The binder studied here, a nanobody, covers a mostly helical surface on a PTS EIIB type-3 domain-containing protein from Bacillota. Two helical stretches and their neighbouring loops present methionine, leucine and phenylalanine side chains, mixed with serines, glutamines and glycines.

Target sequence: MAQLKIALFCSGGMSSSLAGANMQKVFDKEGKDVQVDAYDLGMVDEVGDEVDVIMLAPQISWDYDAVKKSFPDKKVIKLTMQEFGSMSGQVLIDRLTKEGIEYE

Starting nanobody: EVQLLESGGGEVQPGGSLRLSCAASGFTVGRSVMSWYRQAPGKQREWVSTILEDGIIAYAESVKGRFTISRDNAKNTLYLQMSSLRAEDTAVYYCATMILLSGGRYAEAKEYWGQGTLVTVKP

Co-folded model of the target and the binder:
Amino acid sequence: MAQLKIALFCSGGMSSSLAGANMQKVFDKEGKDVQVDAYDLGMVDEVGDEVDVIMLAPQISWDYDAVKKSFPDKKVIKLTMQEFGSMSGQVLIDRLTKEGIEYE
Amino acid sequence: EVQLLESGGGEVQPGGSLRLSCAASGFTVGRSVMSWYRQAPGKQREWVSTILEDGIIAYAESVKGRFTISRDNAKNTLYLQMSSLRAEDTAVYYCATMILLSGGRYAEAKEYWGQGTLVTVKP
């Protein structure tokens, strides 16, 4: 069973680690084999090719088009301020479902 | 010991204003992710607003433009200024934070909640 790998990119700080931890908690409770890690913006070139899904926090300067151009074969999501600000793992996971991303 | 204590709730007429306060102890408000939630009787708890550690602010769509979150780091206190209140804003309002218990890839966040303060918007 292939593990889904998600990289969450933020401008750094505690909020990105909390968001990633909250997503991981929901996946673990549901028994899903998904790994979520949060990274600083400077890590995108080192990590982007190693994950299946790239999630971008709303406060970073990159936009969806720029990142998708750099990683055309990856799923790229730019989160809204409302989605990210709630710090809800379920809200963030619901966004994956809305984008048609499957996992198990 | 982390503690959160809300105050400032009460009865108000439609269109009125209230300011809620959340006095915090055991951690630093200005370096934390701080949120307001609300729960109307018989309904699920609903996210209202968050201020991030770097000062970035987000609001639920239902309150955007009417509510203002802020903090006073010297008093270690979080605020919610509510304006243009409507009947649907009637709820118990909760202050909350999440504190990261450990670092690394599998860090766990612990939630802390206040006791709540009741806001009633009368017809």
């Amino acid at each position: 069973m292939a593990q889904l790998k998600i990289a969450l990119f933020c401008s750094g700080g505690m909020s990105s680690s909390l968001a990633g931890a909250n997503m991981q908690k929901v996946f673990d409770k549901e028994g899903k084999d998904v790994q979520v890690d949060a990274y600083d913006l400077g890590m995108v070139d080192e990590v982007g090719d190693e994950v299946d899904v790239i999630m971008l926090a709303p406060q970073i300067s990159w936009d969806y088009d720029a990142v998708k151009k750099s990683f055309p074969d990856k799923k790229v999501i730019k989160l809204t301020m409302q989605e990210f600000g709630s710090m809800s793992g379920q809200v963030l996971i619901d966004r994956l479902t809305k984008e048609g991303i499957e996992y198990e | 010991e982390v503690q959160l204590l809300e105050s400032g709730g009460g009865e108000v007429q439609p269109g009125g204003s209230l300011r809620l306060s959340c006095a915090a102890s055991g951690f630093t408000v200005g370096r934390s992710v701080m949120s307001w939630y609300r729960q109307a009787p018989g309904k699920q708890r609903e996210w209202v607003s968050t201020i991030l550690e770097d000062g970035i602010i987000a609001y639920a769509e239902s309150v955007k433009g009417r509510f203002t979150i802020s903090r006073d780091n010297a008093k270690n206190t979080l605020y919610l200024q509510m304006s243009s209140l409507r009947a649907e804003d009637t709820a118990v309002y909760y202050c909350a934070t999440m504190i990261l218990l450990s670092g690394g890839r599998y860090a766990e966040a612990k939630e802390y909640w206040g006791q709540g303060t009741l806001v009633t918007v009368k017809p």

All structures and binding outcomes below are computed predictions, with no measurements behind them. Each mutant is built on the current lead, initially the starting nanobody, and compared with it. Residues are numbered sequentially along each chain, and CDR1 to CDR3 are the nanobody's binding loops. Mutations are always in the binder.

## Mutant 1: Leu52Thr and Arg105Tyr

Leu52 in CDR2 rests against target Ser15 and Phe84, while Arg105 in CDR3 grazes target Gln35. Should Leu52Thr with Arg105Tyr bind worse than the current lead?

Prediction: Yes, worse.

No reliable binding arrangement emerges. Threonine may fill leucine's space poorly, though either mutation could be responsible.

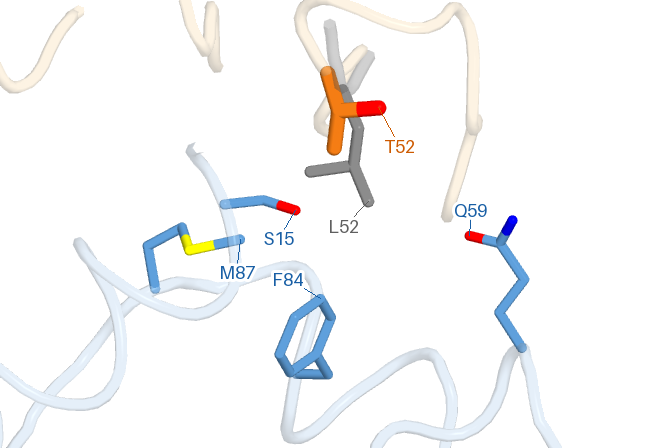
Leu52Thr near target Ser15, Gln59, Phe84 and Met87, with the old side chain gray, the new one orange and target residues blue. In every panel, a dashed line is a polar contact in that particular model; only those that persist from model to model count as bonds in the text.

## Mutant 2: Tyr106Thr

Tyr106 in CDR3 only brushes target Gln35. Is Tyr106Thr predicted to be the better binder?

Prediction: No, it is comparable, and the lead stays.

Threonine makes no lasting target contact, which suggests that the aromatic ring contributes little.

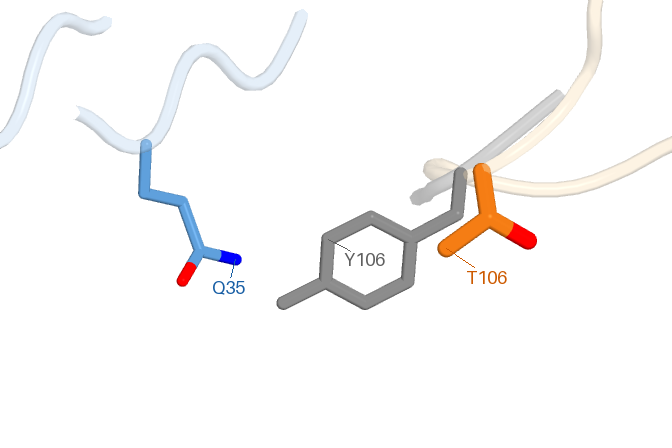
Tyr106Thr shown with target Gln35.

## Mutant 3: Val33Trp and Thr50His

Val33 in CDR1 contacts target Ser15 and Leu18. Thr50 in CDR2 sits against target Gly85 and hydrogen-bonds to its backbone. If we introduce Val33Trp and Thr50His, should we expect improvement?

Prediction: No, expect a large decline.

The binder cannot be placed with certainty. Both replacements are bulkier and may crowd the interface.

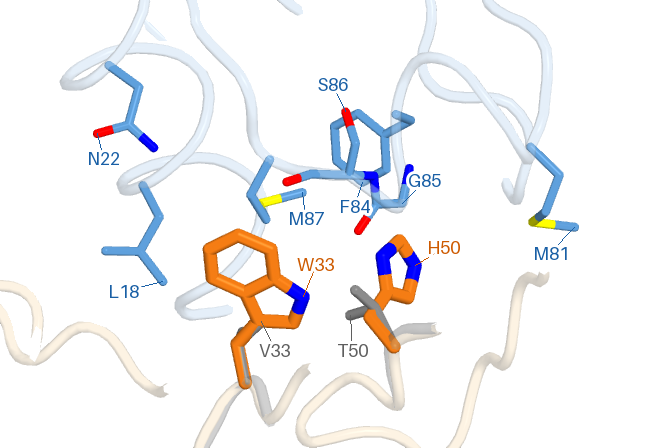
Val33Trp and Thr50His, laid onto the earlier design's pose, near target Leu18, Asn22, Phe84 and Gly85.

## Mutant 4: Thr50Gln and Ala107Phe

Thr50 bonds to target Gly85, while Ala107 in CDR3 just reaches target Ala21. Does binding survive Thr50Gln and Ala107Phe intact?

Prediction: No, it weakens greatly.

The complex is poorly defined. Glutamine can form hydrogen bonds, but may be too long to reproduce threonine's. The phenylalanine's share is unknown.

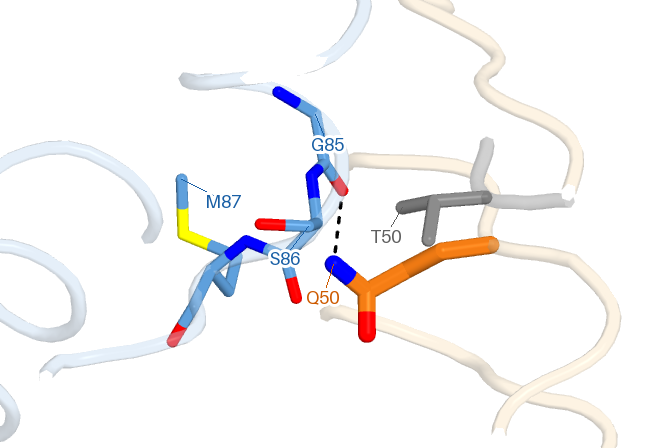
Thr50Gln near target Gly85, Ser86 and Met87.

## Mutant 5: Thr50Val and Leu100Tyr

Thr50 meets target Gly85, and Leu100 in CDR3 lies against target Leu18. Should Thr50Val with Leu100Tyr bind worse than the lead?

Prediction: Yes, far worse.

There are no trustworthy new contacts to inspect. Valine matches threonine's size but lacks its hydroxyl, so the hydrogen bond may matter. The larger tyrosine could also interfere.

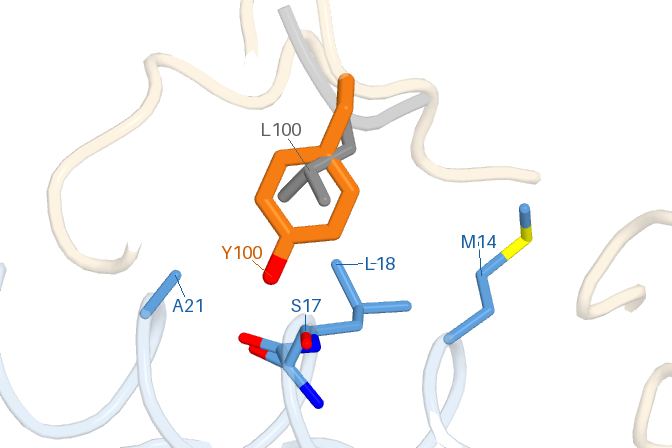
Leu100Tyr near target Met14, Ser17, Leu18 and Ala21.

## Mutant 6: Thr50His

Here only Thr50, the partner of target Gly85, changes. Is Thr50His predicted to be the better binder?

Prediction: No, it is far worse.

This mutation alone leaves the binder without a dependable placement. Because glycine has no side chain, its backbone can be approached closely, which probably suits a short, hydroxyl-bearing residue much better than a ring.

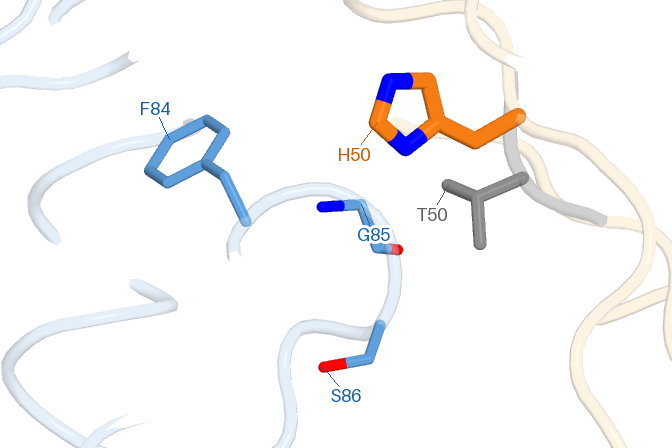
Thr50His near target Phe84, Gly85 and Ser86.

## Mutant 7: Glu53Arg and Met98Leu

Glu53 in CDR2 nestles against target Met14 and Ser15, hydrogen-bonding to both backbones and the serine side chain. Met98 in CDR3 contacts target Leu18 and Met87. Should we expect Glu53Arg and Met98Leu to improve the binder?

Prediction: No, expect a steep decline.

No clear complex emerges. Target Met14 and Ser15 begin a helix, where exposed backbone NH groups typically welcome a negative charge. Arginine probably suits that spot poorly, although losing methionine may contribute.

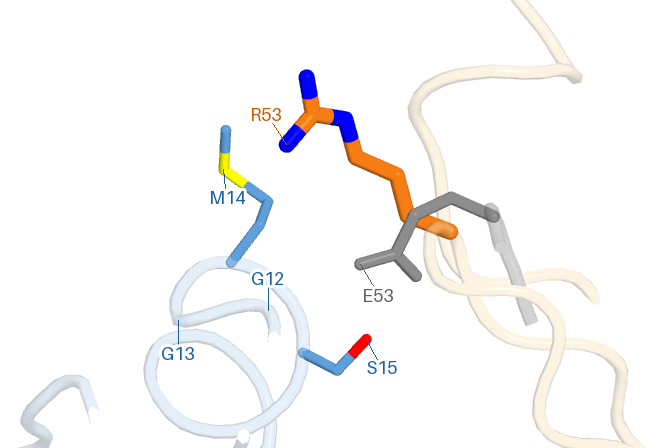
Glu53Arg near target Gly12, Gly13, Met14 and Ser15.

## Mutant 8: Glu53Asp and Leu100Arg

Glu53 bonds to target Met14 and Ser15, and Leu100 touches target Leu18. Does binding survive Glu53Asp and Leu100Arg intact?

Prediction: No, it weakens.

The binder's placement is uncertain. Aspartate keeps the charge but may fall short of the helix, while arginine brings charge to a hydrophobic contact. Either could explain the loss.

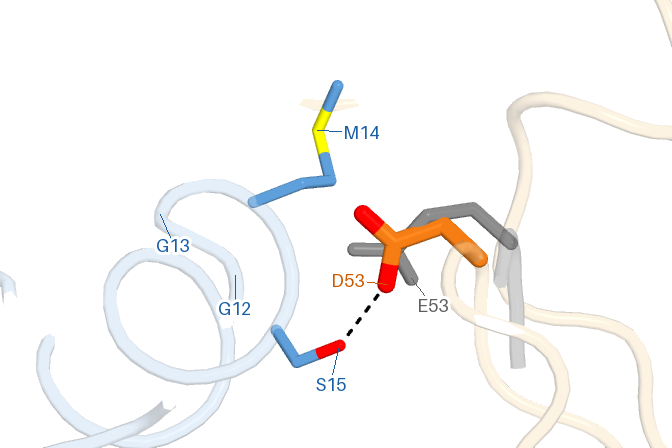
Glu53Asp near target Gly12, Gly13, Met14 and Ser15.

## Mutant 9: Ala109Val

Ala109 in CDR3 makes only glancing contact with target Leu18 and Asn22. Should Ala109Val bind worse than the lead?

Prediction: No, it should bind better, and it becomes the current lead.

Valine settles against target Leu18, probably filling space that alanine leaves open. Elsewhere, target Gln82 gains hydrogen bonds with binder Glu61 and the backbone of binder Tyr59, while losing contact with the binder's framework residue Trp47.

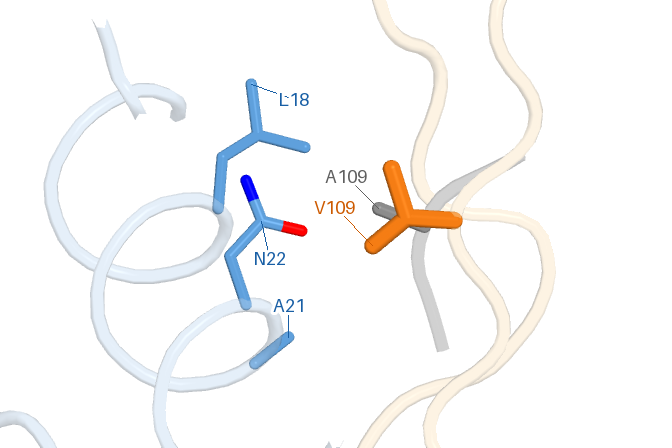
Ala109Val near target Leu18, Ala21 and Asn22.

## Mutant 10: Leu52Val and Arg105Thr

Leu52 contacts target Ser15 and Phe84, and Arg105 skims target Gln35. Is Leu52Val with Arg105Thr predicted to be the better binder?

Prediction: No, it is far worse.

No reliable arrangement is found. Like threonine, valine is shorter than leucine and may not reach target Phe84, but both of those mutants also replace Arg105.

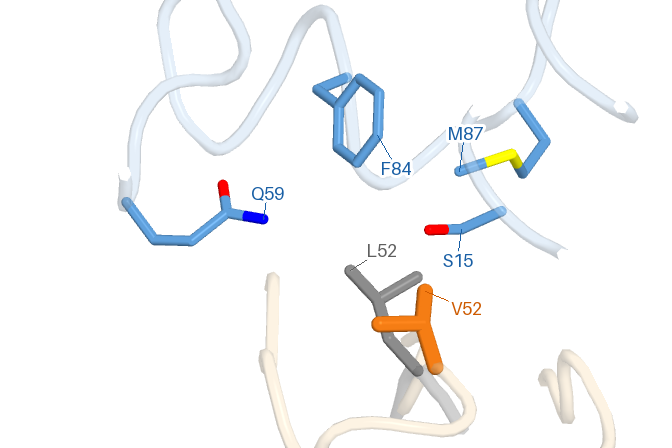
Leu52Val near target Ser15, Gln59, Phe84 and Met87.

## Mutant 11: Thr50Gln and Arg105His

Thr50 bonds to target Gly85, whereas Arg105 scarcely meets target Gln35. If we introduce Thr50Gln and Arg105His, should we expect improvement?

Prediction: No, expect a large decline.

The complex is again ill defined. Thr50Gln fares badly with two different companions, making it the likelier cause.

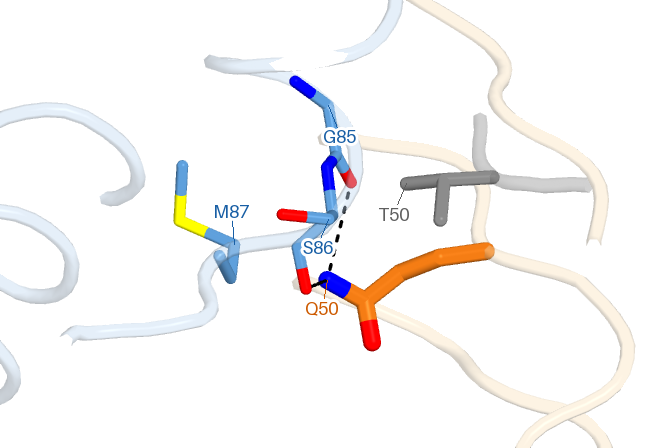
Thr50Gln beside target Gly85, Ser86 and Met87.

## Mutant 12: Leu100Ser and Val109Leu

Leu100 and Val109 both lean on target Leu18. Does binding survive Leu100Ser and Val109Leu intact?

Prediction: No, it weakens sharply.

The new contacts cannot be read reliably. Serine offers less hydrophobic surface, and leucine may overfill valine's space, so either could disturb the fit around target Leu18.

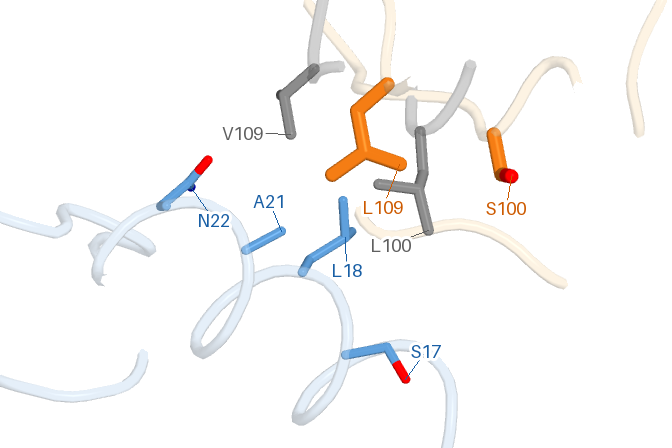
Val109Leu and Leu100Ser near target Ser17, Leu18, Ala21 and Asn22.

## Mutant 13: Ile99Asp and Tyr106His

In CDR3, Ile99 grazes target Leu18, and Tyr106 now has no consistent target partner. Should Ile99Asp with Tyr106His bind worse than the lead?

Prediction: No, it should bind better, and both mutations join Ala109Val in the lead.

Aspartate only brushes target Met14 and Leu18, and histidine makes no lasting contact. Binder Trp47 regains its contact with target Gln82. The mutated residues' own contacts do not explain the gain, and neither can be credited alone.

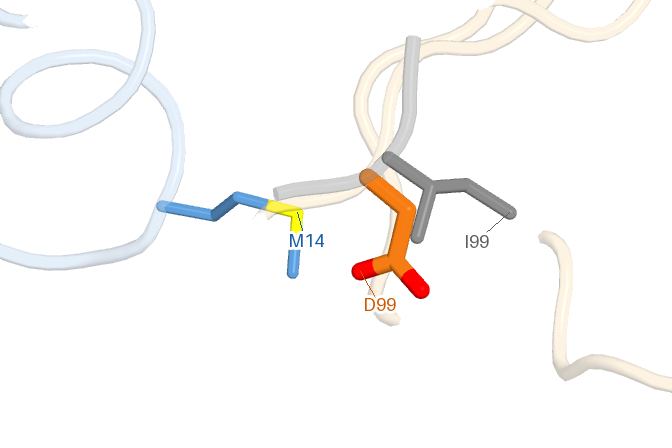
Ile99Asp shown with target Met14.

## Mutant 14: Leu52Tyr and Tyr59Phe

Leu52 touches target Ser15 and Phe84, while the backbone of Tyr59 in CDR2 bonds to target Gln82. Should we expect Leu52Tyr and Tyr59Phe to improve the binder?

Prediction: No, expect a decline.

Tyr52 keeps leucine's partners, reaches target Met87 and bonds to the backbone of target Gly85. However, binder Phe59 lacks the bond to target Gln82, and binder Glu53 loses its packing and side-chain bond with target Ser15. The added contacts may not repay those losses.

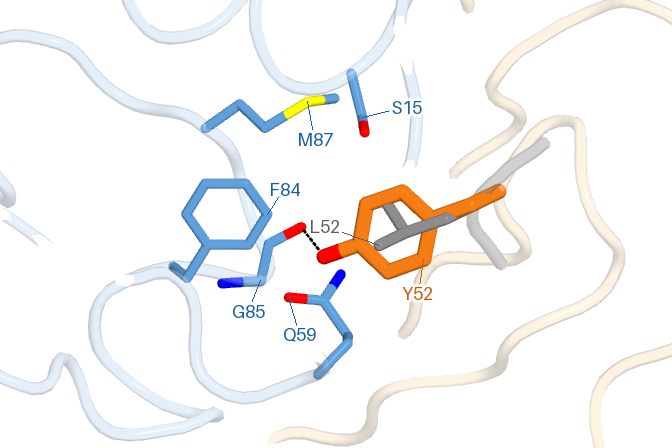
Leu52Tyr near target Ser15, Gln59, Phe84, Gly85 and Met87.

## Mutant 15: Ile56Ser and Asp99Glu

Ile56 in CDR2 lies against target Gln59 and Met81, and Asp99 skims target Met14 and Leu18. If we introduce Ile56Ser and Asp99Glu, should we expect improvement?

Prediction: Yes, improvement is expected, and both mutations enter the lead.

Ser56 keeps only the contact with target Met81, which binder Leu52 now also reaches. Glu99 merely grazes target Leu18. The smaller serine may let CDR2 settle more snugly, but the two effects cannot be separated.

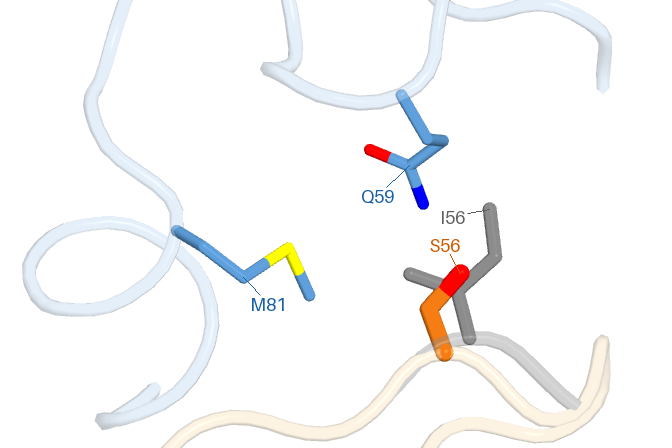
Ile56Ser near target Gln59 and Met81.

## Mutant 16: Leu52His and Ala58Leu

Leu52 contacts target Ser15, Met81 and Phe84, and Ala58 in CDR2 also touches target Met81. Does binding survive Leu52His and Ala58Leu intact?

Prediction: No, it weakens.

Histidine bonds to target Ser15 and Gln59, and the new leucine spreads across target Pro58, Gln59, Met81, Phe84 and Gly85. Yet binder positions 52 and 56 lose target Met81, Val33 loses target Ser15, and Thr50 no longer rests against target Gly85. The added bulk may shift the binder.

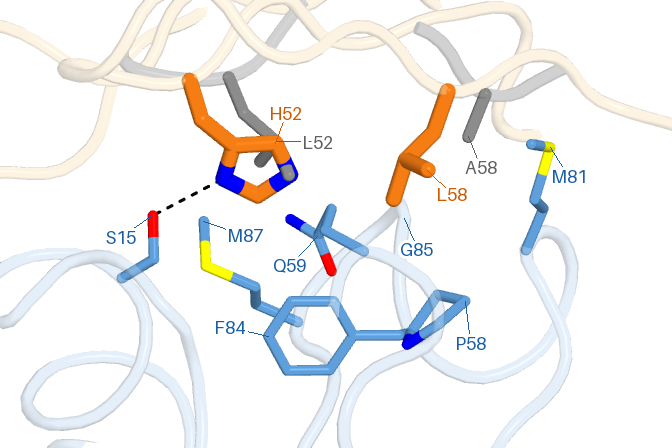
Leu52His and Ala58Leu near target Ser15, Pro58, Gln59, Met81 and Phe84.

## Mutant 17: Glu53Trp and Tyr59Leu

Glu53 bonds to target Met14 and Ser15, and Tyr59's backbone to target Gln82. Should Glu53Trp with Tyr59Leu bind worse than the lead?

Prediction: Yes, worse.

Leu59 keeps the backbone bond, but tryptophan only rests on target Met14, and binder Leu52 loses target Ser15 and Met81. CDR3 gains contacts with target Gln24, Asp28 and Asp33, including a salt bridge. Glutamate's missing hydrogen bonds probably outweigh these gains.

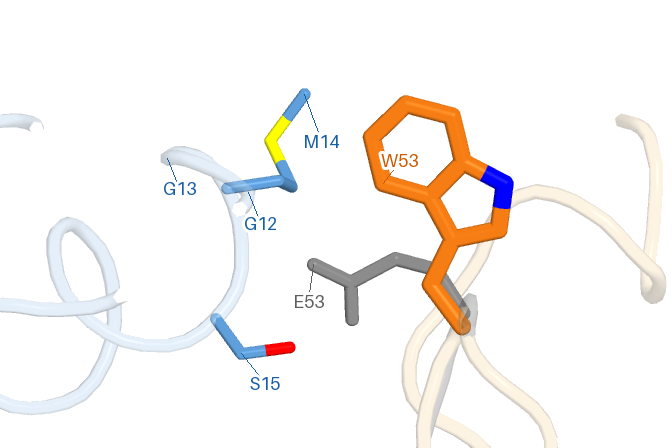
Glu53Trp near target Gly12, Gly13, Met14 and Ser15.

## Mutant 18: Ala58Trp

Ala58 touches target Met81. Is Ala58Trp predicted to be the better binder?

Prediction: No, it is far worse.

Tryptophan covers target Pro58, Met81, Phe84 and Gly85, and binder Val33, Tyr37 and Trp47 gain contacts. However, binder Leu52 loses target Met81 and Phe84, and Thr50 loses its close packing with target Gly85. As with Ala58Leu, bulk here appears to pry neighbours away.

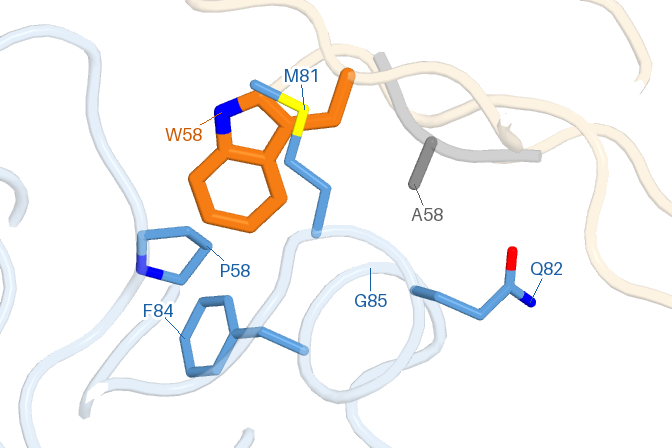
Ala58Trp near target Pro58, Met81, Gln82, Phe84 and Gly85.

## The design and its target

The best design overall is mutant 15, predicted to bind far better than the start. It differs from the start by Ile56Ser, Ile99Glu, Tyr106His and Ala109Val.

Final nanobody: EVQLLESGGGEVQPGGSLRLSCAASGFTVGRSVMSWYRQAPGKQREWVSTILEDGSIAYAESVKGRFTISRDNAKNTLYLQMSSLRAEDTAVYYCATMELLSGGRHAEVKEYWGQGTLVTVKP

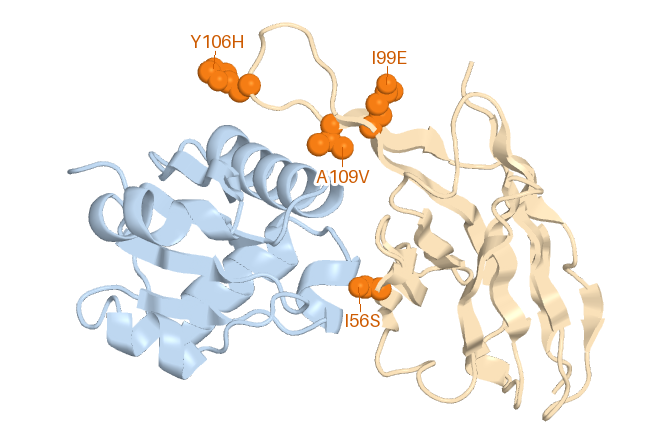
The whole final complex, with the target pale blue, the binder pale orange and side chains that differ from the start as orange spheres.

The predictions favor two polar anchors in the binder: a threonine at 50 bonding to the backbone of target Gly85, and a glutamate at 53 reaching the helix start at target Met14 and Ser15. The case for threonine is firmer, since Glu53 changes only alongside other residues.

Around these anchors, they favor moderately sized hydrophobic side chains. Binder Val33, Met98, Leu100 and Val109 gather around target Leu18, with valine preferred to alanine at 109. Binder Leu52 spans target Ser15, Met81 and Phe84, while binder Trp47 and the Tyr59 backbone engage target Gln82. Small residues at binder positions 56 and 58 appear to suit target Met81. An acidic residue at 99 accompanies predicted gains for unclear reasons, and 106 seems tolerant.

The predictions argue against replacing either anchor, adding bulk at 58, or exchanging the leucines at 52 and 100, though the leucine evidence comes from paired mutations. Extra contacts are not expected to help when they come at the cost of those made by binder Thr50, Leu52 and Glu53.